A tryptophan in a loop, next to an aspartate, is the landmark of this site on a VVA0879 family protein from Actinomycetes. The binder is a nanobody, with residues numbered sequentially along each chain.

Target sequence: MTATTEPRTLTQAELIVEATDRFGADPLKWAFLCPSCGDIATGQDFREALAANPRKHRSGADLTASDIVGQECIGRTLGALLKGQGKYAGRGCDWAAYGLFAGPWTITLPEGRTMHAFPLAPAA

Starting nanobody: QVQLQESGGGLVQAGGSLRLSCAASGNTFNIYAMGWYRQAPGKEREFVAGIFRRGTRYADSVKGRFTISRDNAKNTVYLQMNSLKPEDTAVYYCAAEEVGVIDLYWGQGTQVTVSS

Folding the sequences together gives this model.
Amino acid sequence: MTATTEPRTLTQAELIVEATDRFGADPLKWAFLCPSCGDIATGQDFREALAANPRKHRSGADLTASDIVGQECIGRTLGALLKGQGKYAGRGCDWAAYGLFAGPWTITLPEGRTMHAFPLAPAA
Amino acid sequence: QVQLQESGGGLVQAGGSLRLSCAASGNTFNIYAMGWYRQAPGKEREFVAGIFRRGTRYADSVKGRFTISRDNAKNTVYLQMNSLKPEDTAVYYCAAEEVGVIDLYWGQGTQVTVSS
């Protein structure tokens, strides 16, 4: 997992071009690599995980796959944050690209703000 | 639902030390991680240190000089800052992450000023 986790800075447009070139035009097939555990997950994987494990924004609005794909490990939806001594044996882990955690990619948004992200996974 | 209160900031000479504290209150049962960001005048807020169940994380600029720790009984995290430099001058913000919530909780900030 070290070869694809090197720090990068891209614009949002550059990210979209790279993802489209690698995975095609369907964003649900774009895959991201967790820099902590190596899990590779797509937007479709997150849609399925959220259908089984609904989450909400602090506002009360439903959280969607597009809110979190590429921003956090799928394990956060599947239970990795729950308290338990070594009990999480599911897919993924508790890592995120934001907040108190780190993603190695920095994405520059059109309006000049930046955000952090997980790397795009290698092509299948 | 979570309130964060920082303390321990102040004026200190370069090479000196300070210890910041951040107490969490309210619905703290699901707080997964806590940590510190800082913001110098004219700069973006930047990560400093975080503590979570699997360990701790530090920005490269403070690694080896700053230590984050937690007292779970008091729902309090500490930032021990040693070998302070003028570039450490900033408002230091406590941050907390709640299980299942994307947005961070933020404290009001405490000023740290390091003079030469």

All structures and binding effects here are computed predictions, not experimental findings.

At the start, the binder's CDR2 lies against that tryptophan, the target's Trp95, along with Asp94 and Phe101. CDR1 meets the target's Leu81 and Asp94, CDR3 reaches its Arg58, Leu63 and Arg76, and framework residues Tyr37 and Phe47 cover its Gly99 and Leu100. Each trial makes substitutions in the best binder so far, called the parent.

Trial 1. How would binding shift if the binder took on Arg54→Pro in CDR2 and Val99→Tyr in CDR3?

Prediction: It would likely weaken sharply, so the parent stays. Arg54 forms a salt bridge with the target's Asp94 and a hydrogen bond to its Ser36, while Val99 rests on its Leu81. The variant has no reliably modelled pose. Proline removes the charge and restricts the backbone, and tyrosine adds bulk, so either could be responsible.

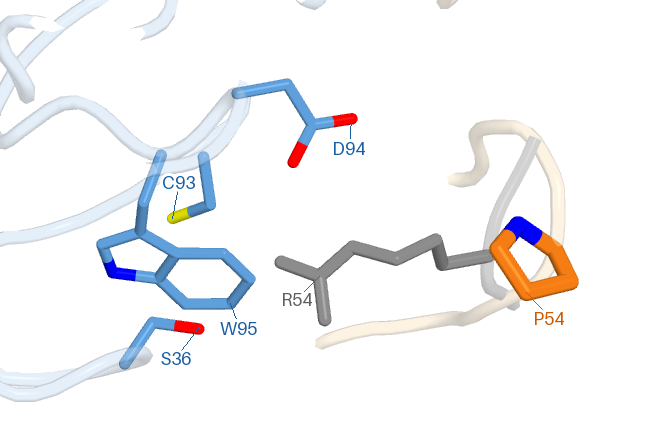
Arg54→Pro near the target's Ser36, Asp94 and Trp95, with the old side chain gray, the new one orange and target residues blue. Here and below, any dashes link polar atoms that lie close in one sampled model; only those that persist from model to model count as bonds in the text.

Trial 2. True or false: the CDR2 variant Phe52→Trp binds less tightly than the parent.

Prediction: False; it binds more tightly and becomes the parent. Phe52 lies against the target's Trp95 and Phe101. Tryptophan keeps both contacts and adds a hydrogen bond to the target's Asp94, although the binder's Arg54 loses its bond to Ser36. The indole probably suits this spot because it offers both a broad aromatic face and an NH donor.

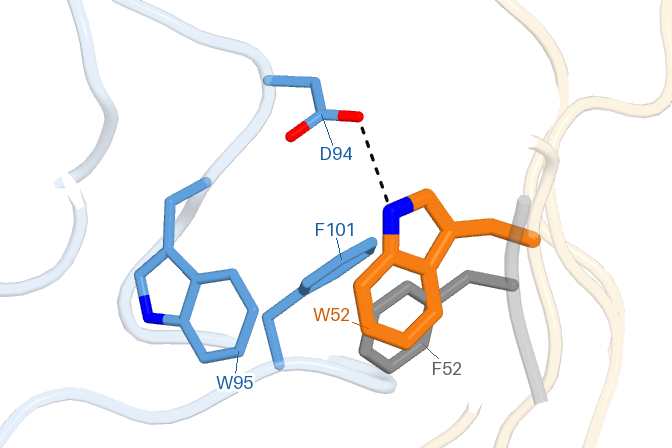
Phe52→Trp with the target's Asp94, Trp95 and Phe101.

Trial 3. Were the binder to carry Phe29→Met in CDR1 and Gly100→Ser in CDR3, how would it fare?

Prediction: Likely on par with the parent, which is kept. The backbone of Phe29 hydrogen-bonds to the target's Lys83, which methionine only grazes. Gly100 brushes the target's Arg55 and Lys56, and serine just Lys56. Both positions appear peripheral enough to accept these substitutions.

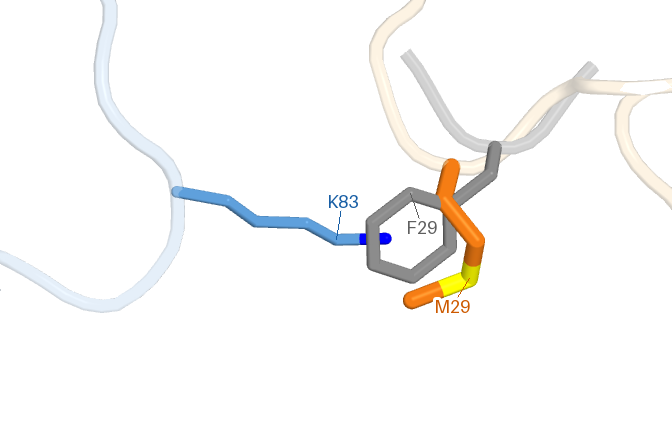
Phe29→Met beside the target's Lys83.

Trial 4. What happens to binding with Tyr32→Phe in CDR1 and Arg53→Lys in CDR2?

Prediction: It would probably not shift, and neither is adopted. Tyr32 contacts the target's Leu81 and hydrogen-bonds to its Asp94. Phenylalanine gives up that bond but sits against the target's Arg76, Leu81 and Phe101. Arg53 bonds to the target backbone at Ala80 and Leu82, whereas lysine reaches only Ala80. The binder's Arg54 regains Ser36. Preserving the ring and the positive charge may be enough here.

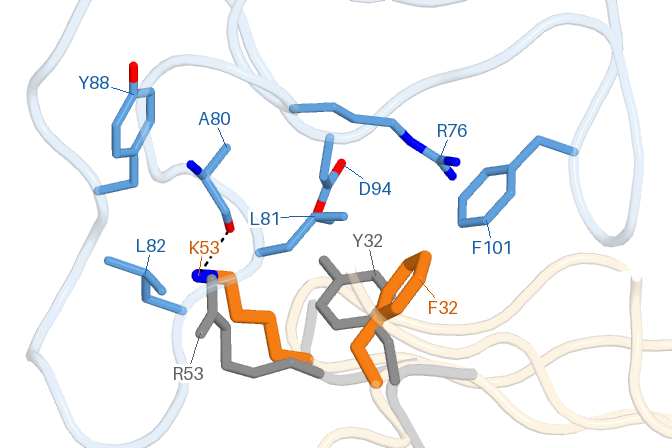
Tyr32→Phe and Arg53→Lys among the target's Arg76, Ala80, Leu81, Leu82, Asp94 and Phe101.

Trial 5. True or false: a variant with Tyr32→Asp and Arg54→Asp binds less tightly than the parent.

Prediction: True, far less tightly, and it is dropped. Both original residues engage the target's Asp94, one by a hydrogen bond and the other by a salt bridge. No dependable pose emerges for the variant. Placing negative charges beside a carboxylate plausibly causes repulsion, though the share of each substitution is unknown.

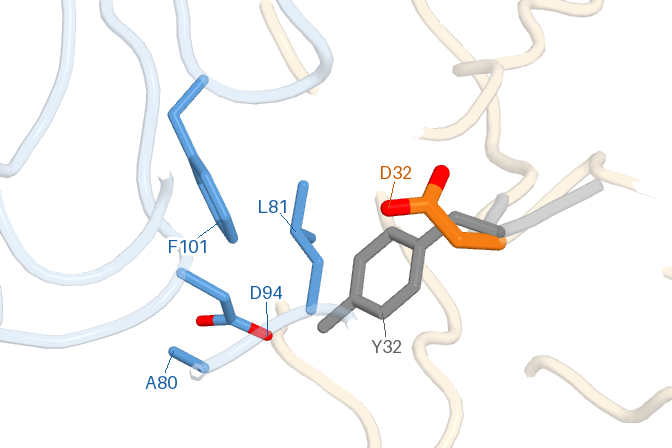
Tyr32→Asp near the target's Ala80, Leu81, Asp94 and Phe101.

Trial 6. Were the binder to carry Trp52→Thr, how would it compare with the parent?

Prediction: Likely far worse, so tryptophan stays. Threonine still touches the target's Phe101 but loses Trp95 and the hydrogen bond to Asp94. The binder's Arg54 picks up Trp95 and Ser36, while its Asp103 loses a backbone bond to the target's Arg58. With tryptophan ahead of phenylalanine and threonine well behind, this position seems to need a large aromatic surface.

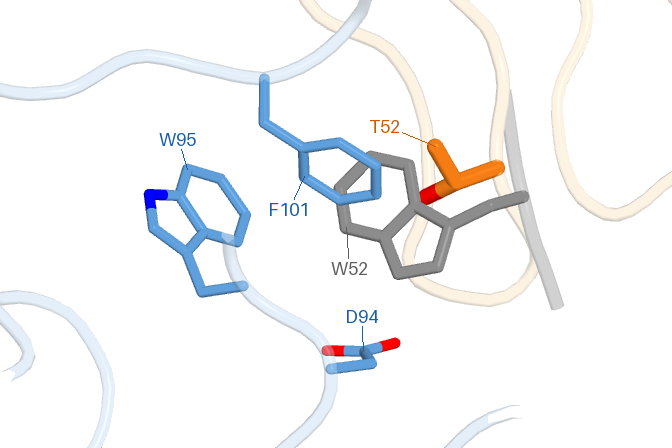
Trp52→Thr with the target's Asp94, Trp95 and Phe101.

Trial 7. How would binding shift with Tyr32→Val?

Prediction: It would likely weaken, leaving the parent in place. Valine keeps the contact with the target's Leu81 but no longer reaches Asp94. Since phenylalanine is tolerated in trial 4 without that hydrogen bond, the missing ring is the likelier cause.

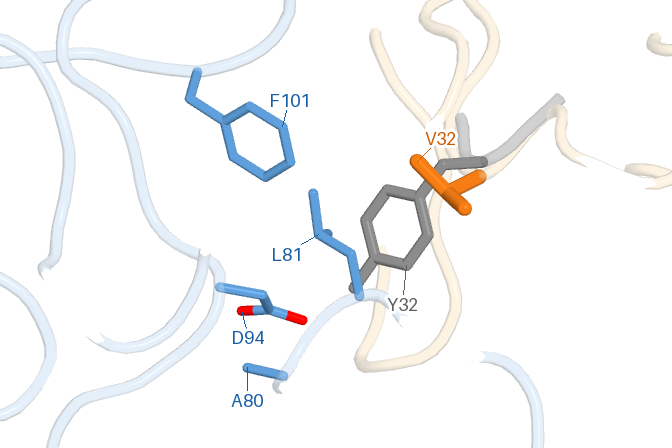
Tyr32→Val near the target's Ala80, Leu81, Asp94 and Phe101.

Trial 8. True or false: a CDR3 variant with Ile102→Leu and Tyr105→Asp binds less tightly than the parent.

Prediction: False; it binds more tightly, and both substitutions are carried forward. Ile102 contacts the target's Leu63 and Tyr98, while leucine fits against Leu63 and the helical Ile68. Tyr105 leans on the target's Arg58, whereas aspartate forms a salt bridge with it, as the binder's Glu98 now does too. Better nonpolar fit, better charge pairing or both could explain the gain.

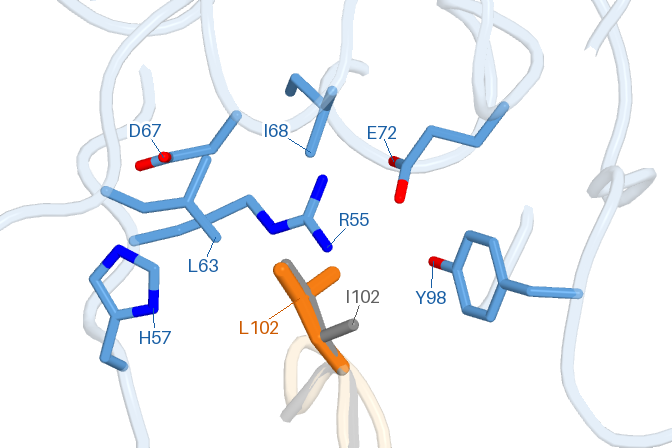
Ile102→Leu among the target's Leu63, Ile68 and Tyr98.

Trial 9. Were the binder to carry Glu97→Gln and Asp103→Gly, both in CDR3, how would it fare?

Prediction: Likely far worse than the parent, which stands. Glu97 forms a salt bridge with Arg76 on a target helix, but glutamine makes only glancing contact. Glycine loses the backbone hydrogen bond from Asp103 to the target's Arg58. The binder's Tyr37 also parts from the target's Leu100, and its Leu102 from Ile68. Lost charge or a more flexible loop may be at work, and this pair cannot separate them.

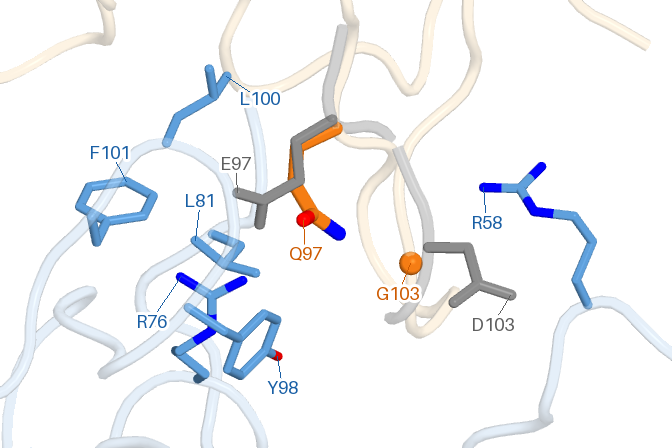
Glu97→Gln and Asp103→Gly with the target's Arg58, Arg76, Tyr98 and Leu100.

Trial 10. How would binding respond to Ala33→Asp in CDR1 together with Glu97→Thr?

Prediction: It would likely weaken greatly, and both are discarded. Ala33 sits against the target's Phe101, and Glu97 pairs with its Arg76. The variant cannot be placed on the target with confidence. Aspartate would press a charge against a nonpolar ring, and threonine cannot make the salt bridge, so both are suspects.

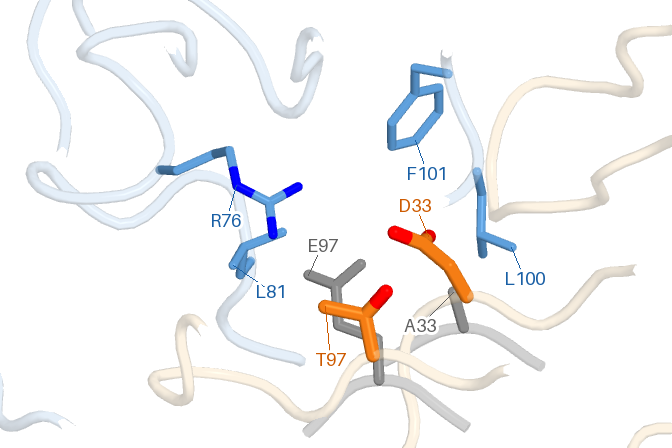
Ala33→Asp and Glu97→Thr near the target's Arg76, Leu81, Leu100 and Phe101.

Trial 11. True or false: the CDR2 variant Arg57→Gly binds less tightly than the parent.

Prediction: True, much less tightly, so arginine is retained. Arg57 lies along the target's Trp95 and Phe101 and hydrogen-bonds to the backbone of its Leu100 and Phe101. With glycine, no trustworthy pose is found. Arginine's long chain and flat, hydrogen-donating tip probably anchor this region, and glycine supplies neither.

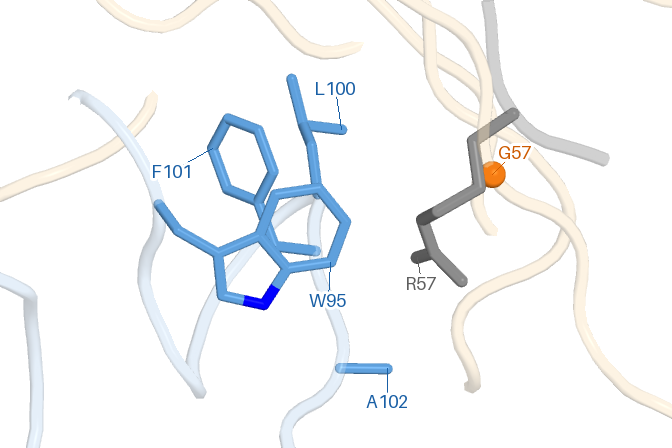
Arg57→Gly with the target's Trp95, Leu100, Phe101 and Ala102.

Trial 12. Were the binder to carry Leu102→Val and Asp105→Asn, how would it compare with the parent?

Prediction: Likely far worse, and the parent is unchanged. The shorter valine keeps the target's Leu63 but trades Ile68 for Tyr98, much like the earlier isoleucine. Neutral asparagine only skims the target's Arg58, ending that salt bridge. Both features introduced in trial 8 disappear together, so their separate worth remains unclear.

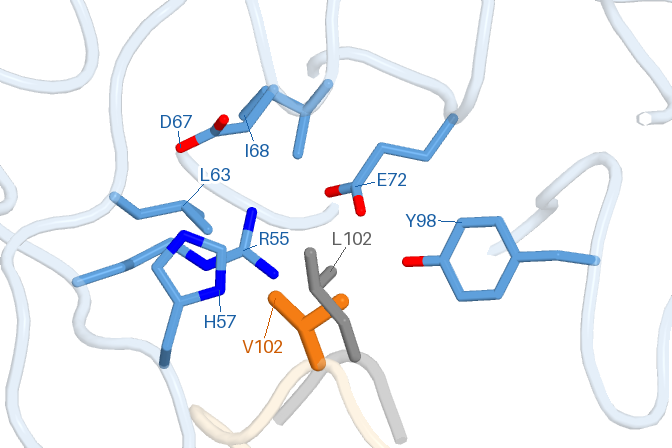
Leu102→Val among the target's Leu63, Ile68 and Tyr98.

Trial 13. How would binding shift if the binder took on Glu97→Gln alone?

Prediction: It would likely weaken sharply, so glutamate stays. The salt bridge to the target's Arg76 vanishes, and glutamine just brushes the target's Tyr98, Gly99 and Leu100. The binder's Leu102 also loses Ile68, and its Asp103 the backbone bond to Arg58. Glutamine is nearly the same size as glutamate, which points to charge as the requirement. This substitution alone could account for the result of trial 9.

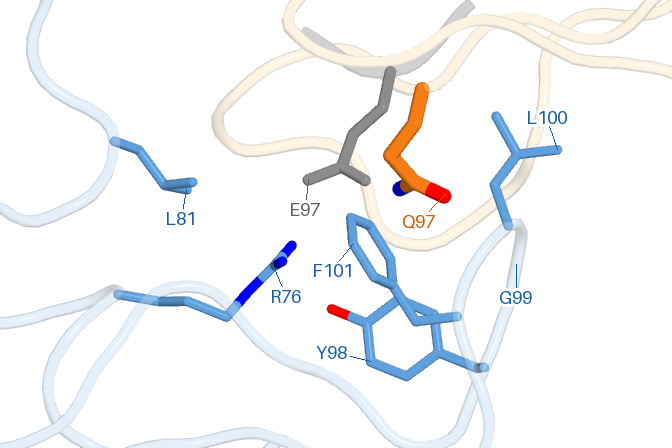
Glu97→Gln near the target's Arg76, Tyr98, Gly99 and Leu100.

Trial 14. True or false: the Gly100→Gln variant binds less tightly than the parent.

Prediction: True, and it is set aside. Glycine lightly touches the target's Arg55, Lys56, Leu63 and Leu81, and glutamine only Arg55 and Lys56. The binder's Arg53 gains a bond to the target's Leu81 backbone, while its Leu102 loses Ile68. These contacts explain little. As serine is tolerated in trial 3, a larger side chain may disturb the loop.

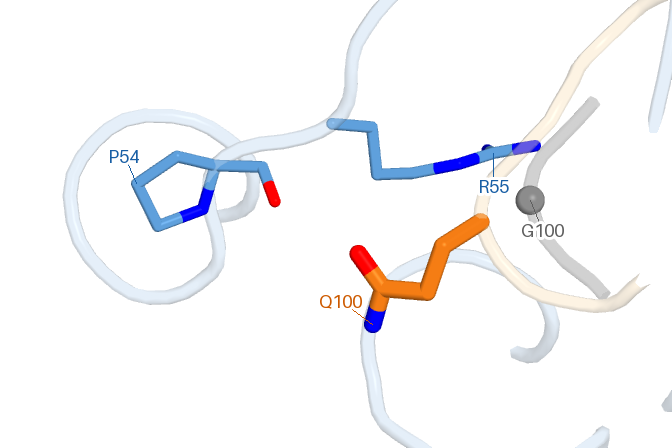
Gly100→Gln beside the target's Pro54 and Arg55.

Trial 15. Were the binder to carry Arg53→Tyr and Arg54→Lys, how would it fare?

Prediction: Likely worse than the parent, so both arginines remain. Tyrosine loses the bonds to the target backbone at Ala80 and Leu82 and hardly reaches Asp94. Lysine preserves the salt bridge with the target's Asp94, though with less close packing. The lost backbone bonds are a plausible cause, but lysine may contribute.

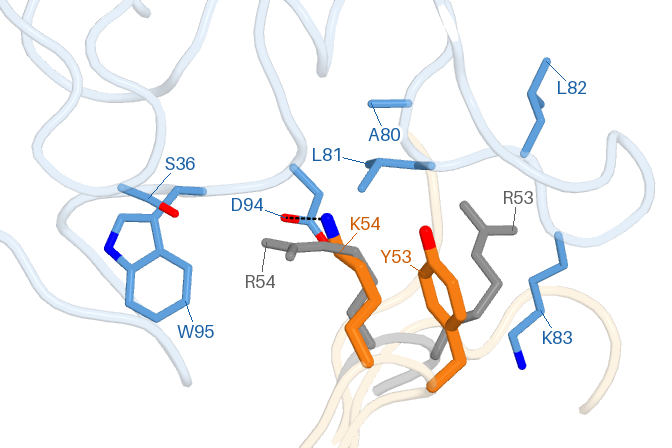
Arg53→Tyr and Arg54→Lys with the target's Ala80, Leu82 and Asp94.

Trial 16. What would Tyr32→Asn do to binding?

Prediction: It would likely weaken it, and tyrosine is kept. Asparagine touches the target's Leu81 but, despite being polar, makes no bond to Asp94. The binder's Arg54 regains Ser36, while its Arg53 loses the Leu82 backbone and its Leu102 loses Ile68. Like valine, asparagine seems too small to replace the ring.

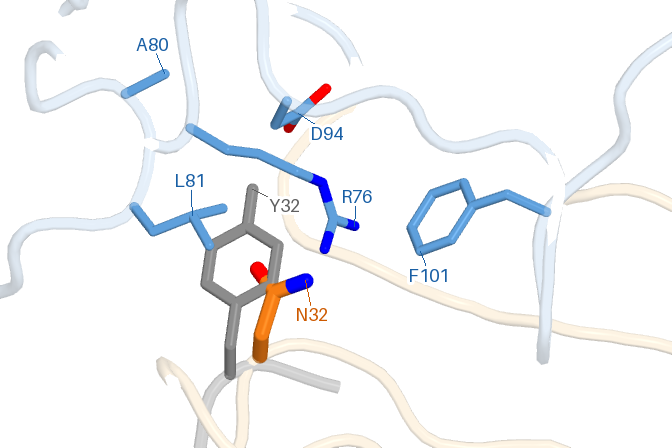
Tyr32→Asn near the target's Leu81, Asp94 and Phe101.

Trial 17. True or false: a variant with Tyr32→Val and Arg53→Asp binds less tightly than the parent.

Prediction: True, by a wide margin, and it is not adopted. Valine contacts the target's Leu81 and Phe101 but misses Asp94. Aspartate cannot donate the bonds to the target's Ala80 and Leu82 backbone and only grazes Lys83. The binder's Ile31, Ala33 and Arg54 gain contacts, but its Tyr37 stops packing against Gly99 and its Leu102 leaves Leu63 and Ile68. Valine alone costs less in trial 7, on an earlier parent, suggesting that aspartate adds to the penalty.

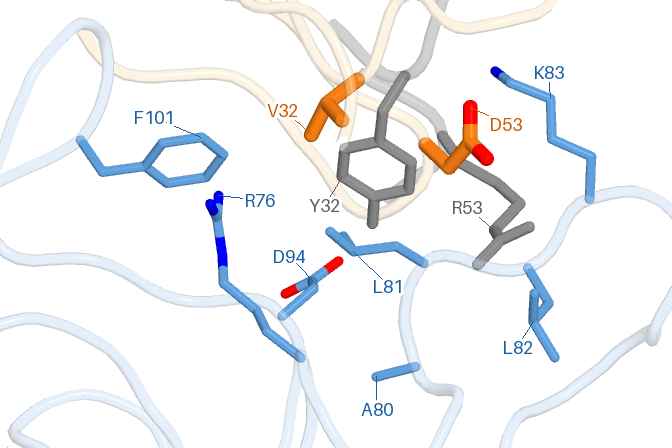
Tyr32→Val and Arg53→Asp among the target's Ala80, Leu81, Leu82, Lys83, Asp94 and Phe101.

The best design overall comes from trial 8 and carries Phe52→Trp, Ile102→Leu and Tyr105→Asp. It is predicted to bind far better than the starting nanobody, with a confidently modelled interface.

Final sequence: QVQLQESGGGLVQAGGSLRLSCAASGNTFNIYAMGWYRQAPGKEREFVAGIWRRGTRYADSVKGRFTISRDNAKNTVYLQMNSLKPEDTAVYYCAAEEVGVLDLDWGQGTQVTVSS

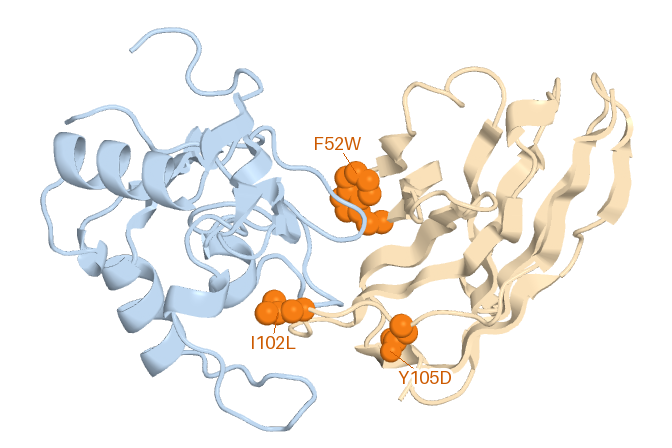
The final complex, with the target pale blue, the binder pale orange and the side chains that differ from the start as orange spheres.

Against the target's Trp95 and Phe101, the predictions favor tryptophan at binder position 52, which also bonds to Asp94, and arginine at 57, which also grips the target backbone. They favor an aromatic ring at binder position 32 over the target's Leu81, and glutamate at 97 opposite its Arg76. Less certainly, because the evidence comes from paired substitutions, they favor positive side chains at binder positions 53 and 54, facing backbone carbonyls and Asp94 respectively, leucine at 102 against the target's Leu63 and Ile68, and aspartate at 105 beside its Arg58.

The predictions argue against shrinking binder residues 32, 52 or 57, neutralizing its Glu97, or putting a long side chain at its position 100. Acidic residues appear well placed opposite the target's Arg58 and Arg76, but are probably best kept away from its Asp94, its Phe101 and the backbone around its Ala80.